# Editing a nanobody against a bacterial SUI1 domain-containing protein

The target is a bacterial SUI1 domain-containing protein, or possibly one domain of it. Its site is a mostly helical surface that mixes hydrophobic and charged side chains.

Target sequence: MKKNKNKQDGIVYSTSNTFSTKNKESEIERETLLPEKQNLRVFIEKNHRGGKTVTLVKGFMGKENDLELLGKELKVKCGTGGSVKNGEIIIQGDVRNKVLEYLIKKGYKAK

Starting nanobody: QVQLVESGGGSAQPGGSLRLSCAVSGSTKLIISLGWFRQAPGKQRELVARIIRLGISPNYADSVKGRFTISRDNGWNTVYLQSNSLKPEDSAVYYCNVKKFPDDSDDEVEYWGQGTQVTVSS

The predicted pose of the binder on its target:
Amino acid sequence: MKKNKNKQDGIVYSTSNTFSTKNKESEIERETLLPEKQNLRVFIEKNHRGGKTVTLVKGFMGKENDLELLGKELKVKCGTGGSVKNGEIIIQGDVRNKVLEYLIKKGYKAK
Amino acid sequence: QVQLVESGGGSAQPGGSLRLSCAVSGSTKLIISLGWFRQAPGKQRELVARIIRLGISPNYADSVKGRFTISRDNGWNTVYLQSNSLKPEDSAVYYCNVKKFPDDSDDEVEYWGQGTQVTVSS
């Protein structure tokens, strides 16, 4: 699901140096930081019902669609299920090492 | 599904420039990469430049480094190739390429445009 707002598709320009009048932060998600500027943290938790282990990736700074893509890539790399909720990636299983390996390979600072 | 439409091809003199554009319509949500490939007669299609959404990028073929610049809009709806210092060996059909995940599949899918001809005089 995604709303095609022409504001996100437009070329960012300053016709009168009044760029602040296009307050993108209040209407549009913040720009995604480059991988080397991200500080990701990867945790193991049991889910709320106490039976299944999940691996959580926290600390991502950027647009929700970018986080969703990262979650999809991690899910595929780890060969398991996963989702994105509340700005965090949730991967089923105890796969912290695989997640860290992938993130570091892609240029992220992760621990 | 996405649809890709290239524009900006044409003829140039050696040392000249062309700016290629590719309009990407459809869902851009799970795009992995946007890029340009080219194919000269009798040759295999080769990567020219690629932007990887989540990773180290852009990537350029050695033959175009320092001369070509790939860029995109914020929404992933347009990718550009600024092609400077053109040489006759840059003559080829240039293709826009998008790689993405479908919403409910783990299998990456590639999409290609129909291509735009670039011809640099010898």

Every structure and outcome here comes from comparing computed predictions, and none was measured. Each mutant is made from the baseline, meaning the best design so far. Numbering runs sequentially along each chain rather than following an antibody scheme.

## Mutant 1

Q: Would changing the baseline's phenylalanine 101 to tryptophan improve our hit?

A: No, it is a predicted setback. In CDR3, Phe101 rests against the target's Leu69, Lys72 and Val76. Tryptophan trades Leu69 for Glu73, and binder Asp106 loses its salt bridge to target Lys75. The larger ring probably fits this spot less well.

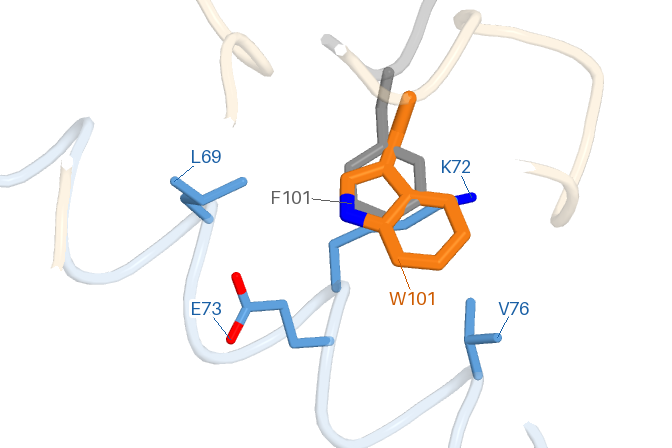
Phenylalanine 101 (gray) to tryptophan (orange), with target Leu69, Lys72, Glu73 and Val76 in blue. Dashes in these pictures mark polar contacts in a single prediction; a bond that most other predictions lack is treated as absent in the text.

## Mutant 2

Q: Up, down or flat: binding after leucine 30 to glutamate and serine 105 to asparagine?

A: Sharply down, by prediction. Originally, Leu30 in CDR1 lies against target Glu68, and Ser105 in CDR3 makes a backbone hydrogen bond to target Lys72. The mutant cannot be placed reliably. Glutamate may repel Glu68, but neither edit is tested alone.

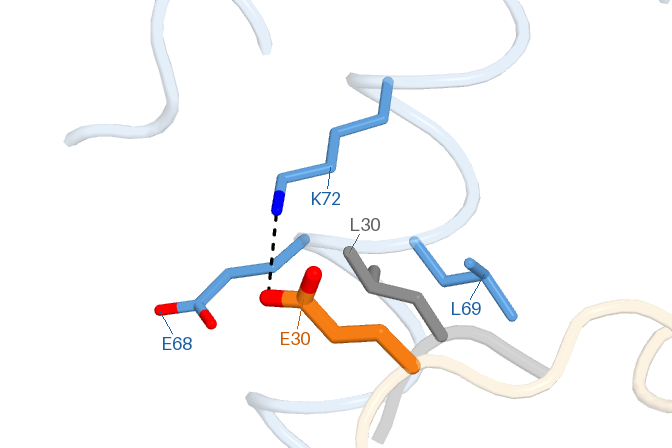
Leucine 30 to glutamate, with target Glu68, Leu69 and Lys72.

## Mutant 3

Q: Does phenylalanine 101 to threonine make this binder stickier?

A: No, it is modelled as far less sticky, with no dependable bound arrangement. Small, polar threonine probably cannot cover target Leu69, Lys72 and Val76 as the ring does.

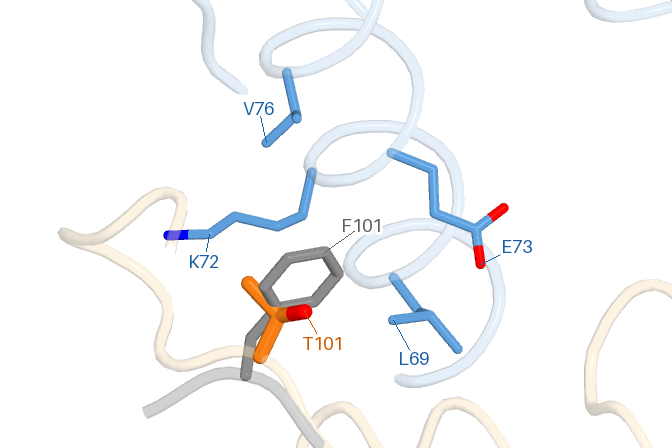
Phenylalanine 101 to threonine, overlaid on the baseline pose, with target Leu69, Lys72 and Val76.

## Mutant 4

Q: Is binding worse with arginine 53 to isoleucine, leucine 54 to alanine, phenylalanine 101 to leucine and aspartate 103 to glutamate?

A: Yes, predicted binding is far worse, and the pose is uncertain. In CDR2, the edits remove the charge that pairs with target Asp66 and trim the leucine lying against target Asp66, Leu69 and Leu70. CDR3 also loses the Phe101 ring, so no single edit can be blamed.

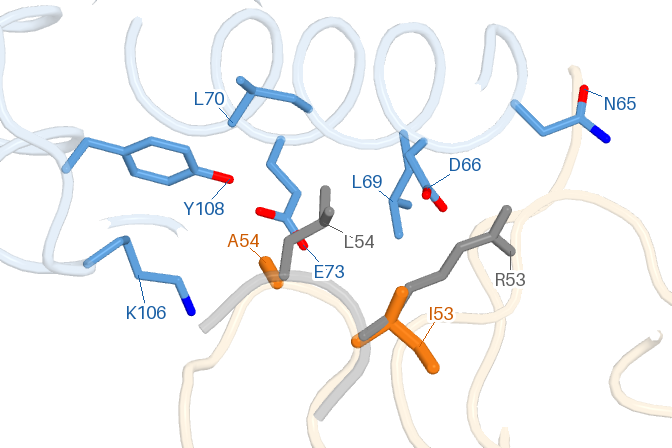
Leucine 54 to alanine and arginine 53 to isoleucine, overlaid on the baseline pose, with target Asp66, Leu69 and Leu70.

## Mutant 5

Q: What does isoleucine 32 to phenylalanine do to the interaction?

A: It greatly loosens the predicted interaction. Ile32 in CDR1 only grazes target Leu69 and Glu73, yet the mutant has no trustworthy pose. There may be too little room for a ring.

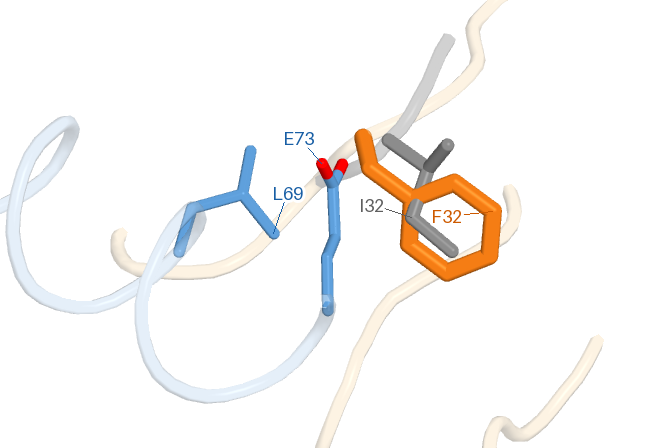
Isoleucine 32 to phenylalanine, with target Leu69 and Glu73.

## Mutant 6

Q: Would changing glutamate 110 to aspartate improve our hit?

A: Yes, it is a large predicted improvement and becomes the baseline. Neither side chain at this CDR3 position touches the target consistently, so contacts do not explain the gain. The shorter acid might influence the loop's shape.

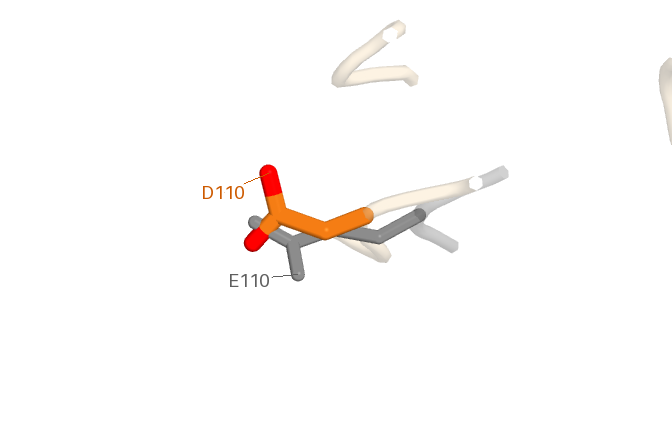
Glutamate 110 to aspartate, with no target residue near enough to draw.

## Mutant 7

Q: Up, down or flat: binding after leucine 30 to valine, arginine 53 to histidine, glycine 55 to aspartate and serine 105 to methionine?

A: Far down in the prediction, with the pose unresolved. Valine has less reach than Leu30, which now meets target Leu69 and Lys72. Histidine, short and mostly neutral, is unlikely to keep the salt bridge to target Asp66. Any of the four edits could contribute.

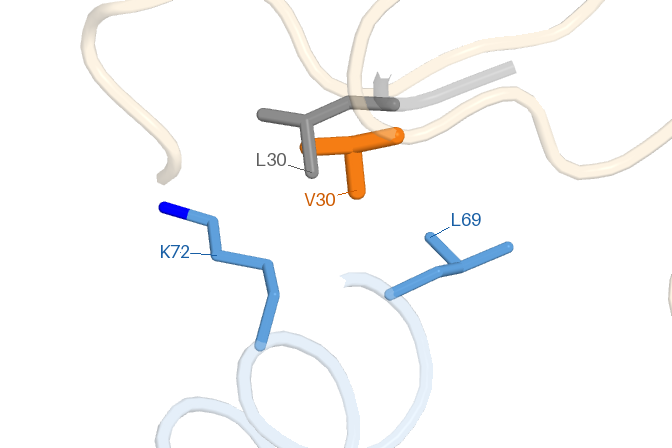
Leucine 30 to valine, overlaid on the baseline pose, with target Leu69 and Lys72.

## Mutant 8

Q: Do leucine 30 to phenylalanine, leucine 34 to methionine, serine 57 to proline and glutamate 108 to proline make this binder stickier?

A: Yes, it is predicted to be stickier, and all four edits carry forward. The pose shifts, and Phe30 reaches target Asn65 and Glu68 as well as Leu69 and Lys72. Binder Pro108 brushes target Val76, while Met34 and Pro57 make no lasting contact. Binder Lys29 moves from target Glu68 to Asn65, and binder Asp106 leaves Val76. The ring's wider coverage is a plausible cause, though it is not isolated.

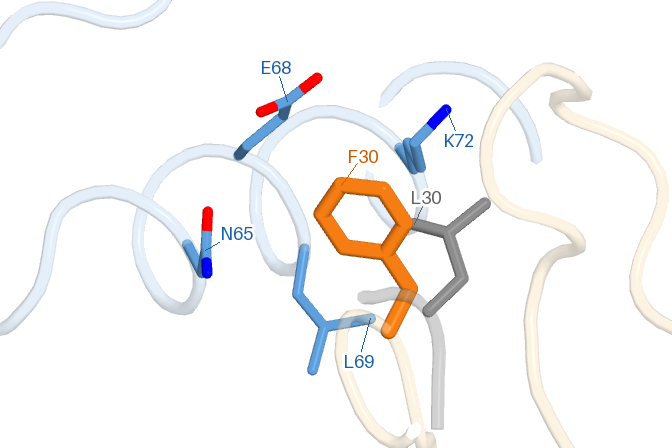
Leucine 30 to phenylalanine, with target Asn65, Glu68, Leu69 and Lys72.

## Mutant 9

Q: Is binding worse than the baseline's with isoleucine 52 to leucine and phenylalanine 101 to tyrosine?

A: Yes, it is computed to be worse. Tyr101 keeps the ring's contacts with target Leu69, Lys72, Glu73 and Val76, while Leu52 in CDR2 loses a faint touch on target Lys106. Binder Asp106 regains Val76, and binder Lys29 leaves target Asn65. The added hydroxyl may be unwelcome, but the contacts give no clear cause.

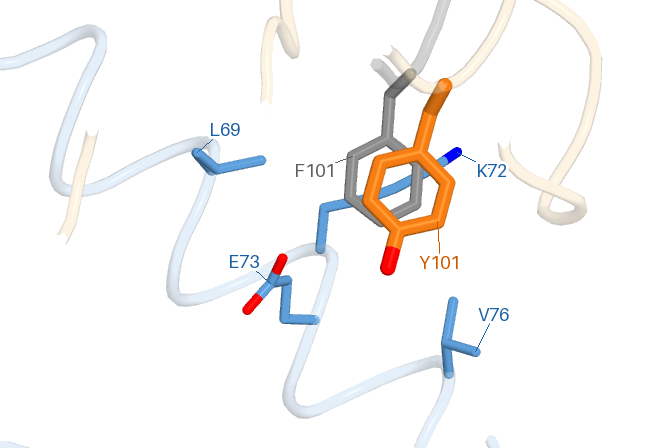
Phenylalanine 101 to tyrosine, with target Leu69, Lys72, Glu73 and Val76.

## Mutant 10

Q: What does phenylalanine 30 to asparagine do to the interaction?

A: It loosens the modelled interaction severely, leaving no reliable pose. A small amide probably cannot replace a ring spread over target Leu69 and the carbon stems of Glu68 and Lys72.

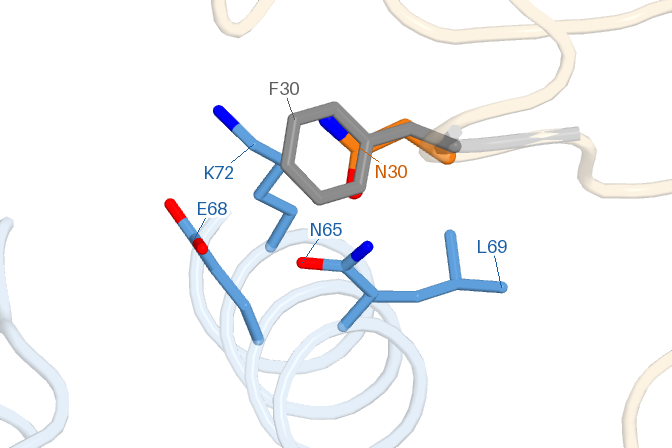
Phenylalanine 30 to asparagine, overlaid on the baseline pose, with target Asn65, Glu68, Leu69 and Lys72.

## Mutant 11

Q: Would isoleucine 52 to glutamate with isoleucine 56 to glycine improve our hit?

A: Yes, an improvement is predicted, and both CDR2 edits join the baseline. Where Ile52 only skims target Lys106, Glu52 forms a salt bridge. Gly56 lightly meets target Leu34 and Pro35, whereas Ile56 has no regular contact. The charge pair is a likely contributor, though removing bulk at 56 may also help.

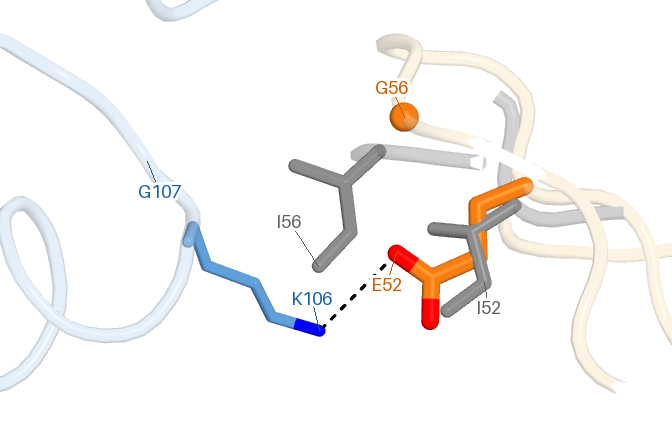
Isoleucine 56 to glycine and isoleucine 52 to glutamate, with target Lys106 and Gly107.

## Mutant 12

Q: Up, down or flat: binding after glycine 56 to glutamine and aspartate 106 to asparagine?

A: Down, as modelled. Binder Asp106 forms salt bridges with target Lys72 and Lys75, whereas neutral asparagine hydrogen-bonds to Lys72 and leans on Val76. The pose shifts, with Gln56 grazing target Pro35, Glu36 and Lys106. Binder Glu52 loses its salt bridge, although binder Lys29 gains one with target Glu68. Leaving the target's lysines unpaired probably outweighs that gain.

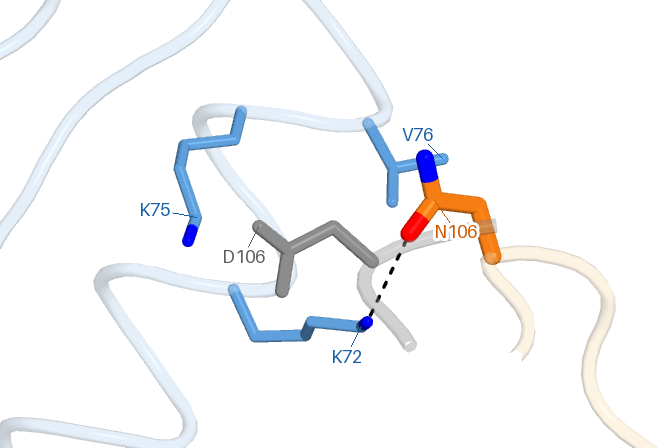
Aspartate 106 to asparagine, with target Lys72, Lys75 and Val76.

## Mutant 13

Q: Do glycine 56 to glutamate, phenylalanine 101 to tyrosine, serine 105 to tyrosine and aspartate 106 to glutamine make this binder stickier?

A: No, it is expected to be much less sticky. Tyr105 keeps the backbone hydrogen bond to target Lys72, but Tyr101 loses target Val76. The salt bridges to target Lys72, Lys75 and Lys106 again disappear while one to Glu68 appears, reinforcing the inference that those lysines need acidic partners.

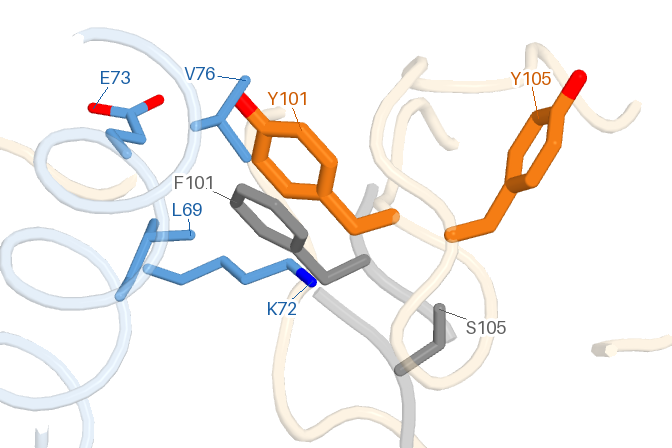
Phenylalanine 101 to tyrosine and serine 105 to tyrosine, with target Leu69, Lys72, Glu73 and Val76.

## Mutant 14

Q: Is binding worse with lysine 29 to glutamine, isoleucine 32 to tryptophan, leucine 54 to histidine and phenylalanine 101 to tryptophan?

A: Yes, far worse by prediction, and no convincing pose emerges. A ring at 32 and tryptophan at 101 have each fared poorly alone, and histidine would bring polarity to target Leu69 and Leu70. Their separate effects here are unknown.

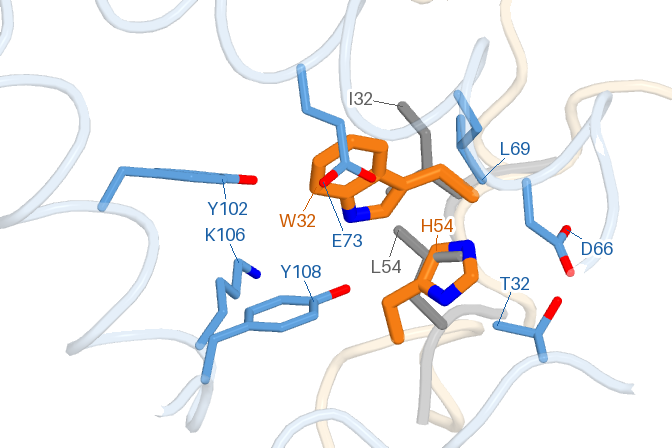
Leucine 54 to histidine and isoleucine 32 to tryptophan, overlaid on the baseline pose, with target Asp66, Leu69 and Glu73.

## Mutant 15

Q: What does phenylalanine 101 to isoleucine do to the interaction?

A: It greatly loosens the computed interaction. Isoleucine keeps target Lys72 but loses Leu69, Glu73 and Val76, and binder Lys29 leaves target Asn65. Hydrophobicity alone seems insufficient without the ring's breadth.

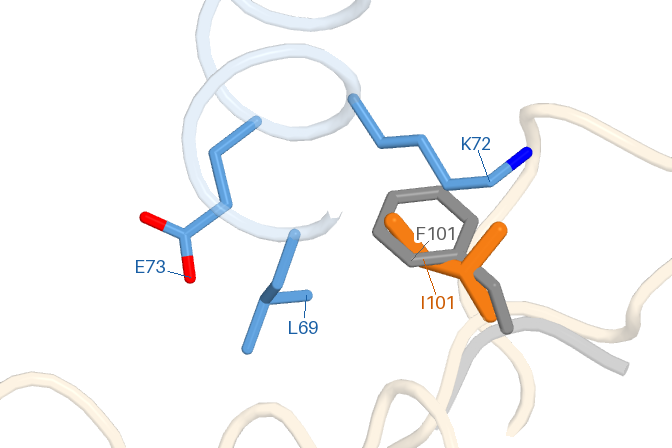
Phenylalanine 101 to isoleucine, with the baseline overlaid on the new pose beside target Leu69, Lys72 and Glu73.

## Mutant 16

Q: Would phenylalanine 30 to leucine, arginine 53 to threonine, phenylalanine 101 to arginine and aspartate 103 to tyrosine improve our hit?

A: No, they bring a large predicted setback. Arg101 gains a salt bridge to target Glu73 but loses Leu69. Thr53 gives up the bridge to target Asp66, and Leu30 retains only Leu69. Binder Leu54 trades Asp66 for Glu73 and adds a backbone hydrogen bond to target Tyr108. The new contacts apparently do not repay the losses.

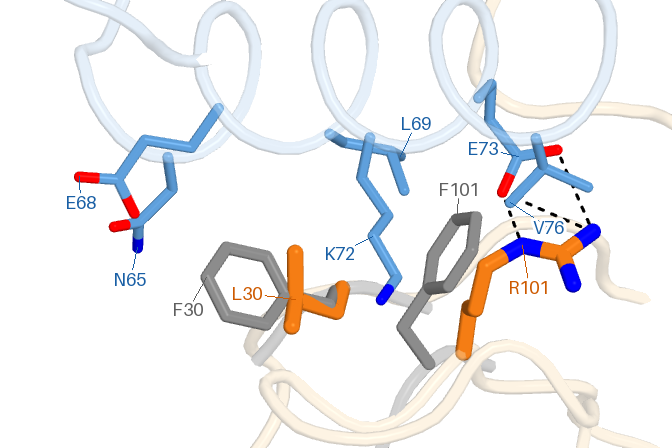
Phenylalanine 101 to arginine and phenylalanine 30 to leucine, with target Glu68, Leu69, Lys72, Glu73 and Val76.

## Mutant 17

Q: Up, down or flat: binding after isoleucine 31 to tyrosine?

A: Down, according to the prediction. Both side chains at this CDR1 position make only glancing contact with target Leu69, which leaves the drop unexplained.

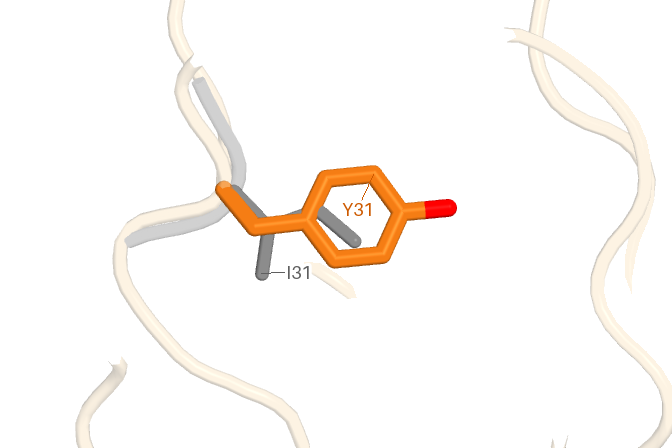
Isoleucine 31 to tyrosine, with the baseline overlaid on the new pose and no target residue near enough to draw.

## Mutant 18

Q: Do lysine 29 to threonine and leucine 54 to phenylalanine make this binder stickier?

A: No, it is predicted to be far less sticky. Thr29 still meets target Asn65, which binder Phe30 also reaches, and Phe54 still lies against target Asp66, Leu69 and Leu70. These contacts do not account for the loss. A poorer fit at 54 or the missing charge at 29 might.

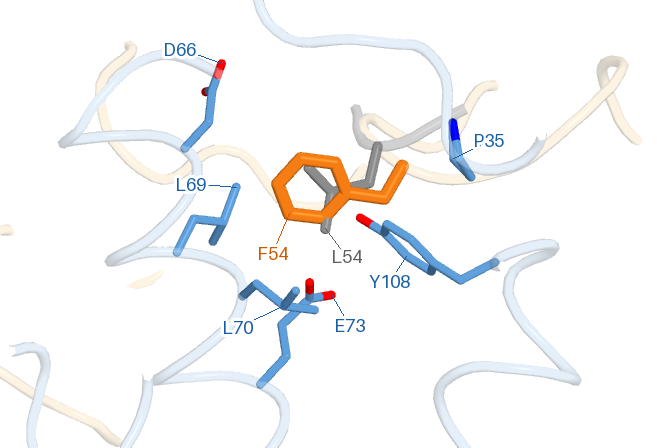
Leucine 54 to phenylalanine, with the baseline overlaid on the new pose beside target Asp66, Leu69 and Leu70.

## What this target wants

The best design is mutant 11, which includes the edits of mutants 6 and 8 and is predicted to bind far better than the start.

Final sequence: QVQLVESGGGSAQPGGSLRLSCAVSGSTKFIISMGWFRQAPGKQRELVARIERLGGPPNYADSVKGRFTISRDNGWNTVYLQSNSLKPEDSAVYYCNVKKFPDDSDDPVDYWGQGTQVTVSS

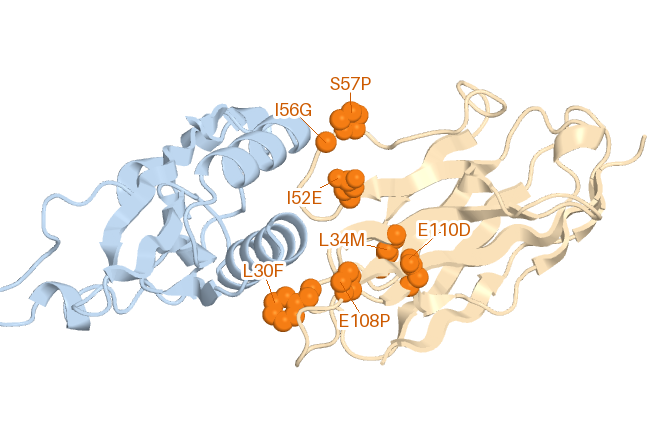
The final complex, with the target pale blue, the binder pale orange and side chains that differ from the start as orange spheres.

The predictions favor hydrophobic cover around target Leu69 from all three binder loops, through Phe30, Leu54 and Phe101. The evidence is firmest for phenylalanine at 101, where tryptophan, threonine and isoleucine each lose ground alone. Position 30 appears to suit a broad nonpolar side chain. Leucine looks best at 54, though its replacements all come with other edits.

Around that patch, the predictions favor complementary charges. Binder Arg53 pairs with target Asp66, binder Glu52 with target Lys106, and binder Asp106 with target Lys72 and Lys75. Binder Ser105 adds a backbone hydrogen bond to Lys72, and binder Lys29 rests on target Asn65. Aspartate is also preferred to glutamate at binder position 110, for reasons the contacts do not reveal.

In the binder, the predictions argue against small polar residues at 30 or 101, aromatic rings at 31 or 32, and, less certainly, removing the charges at 53 and 106.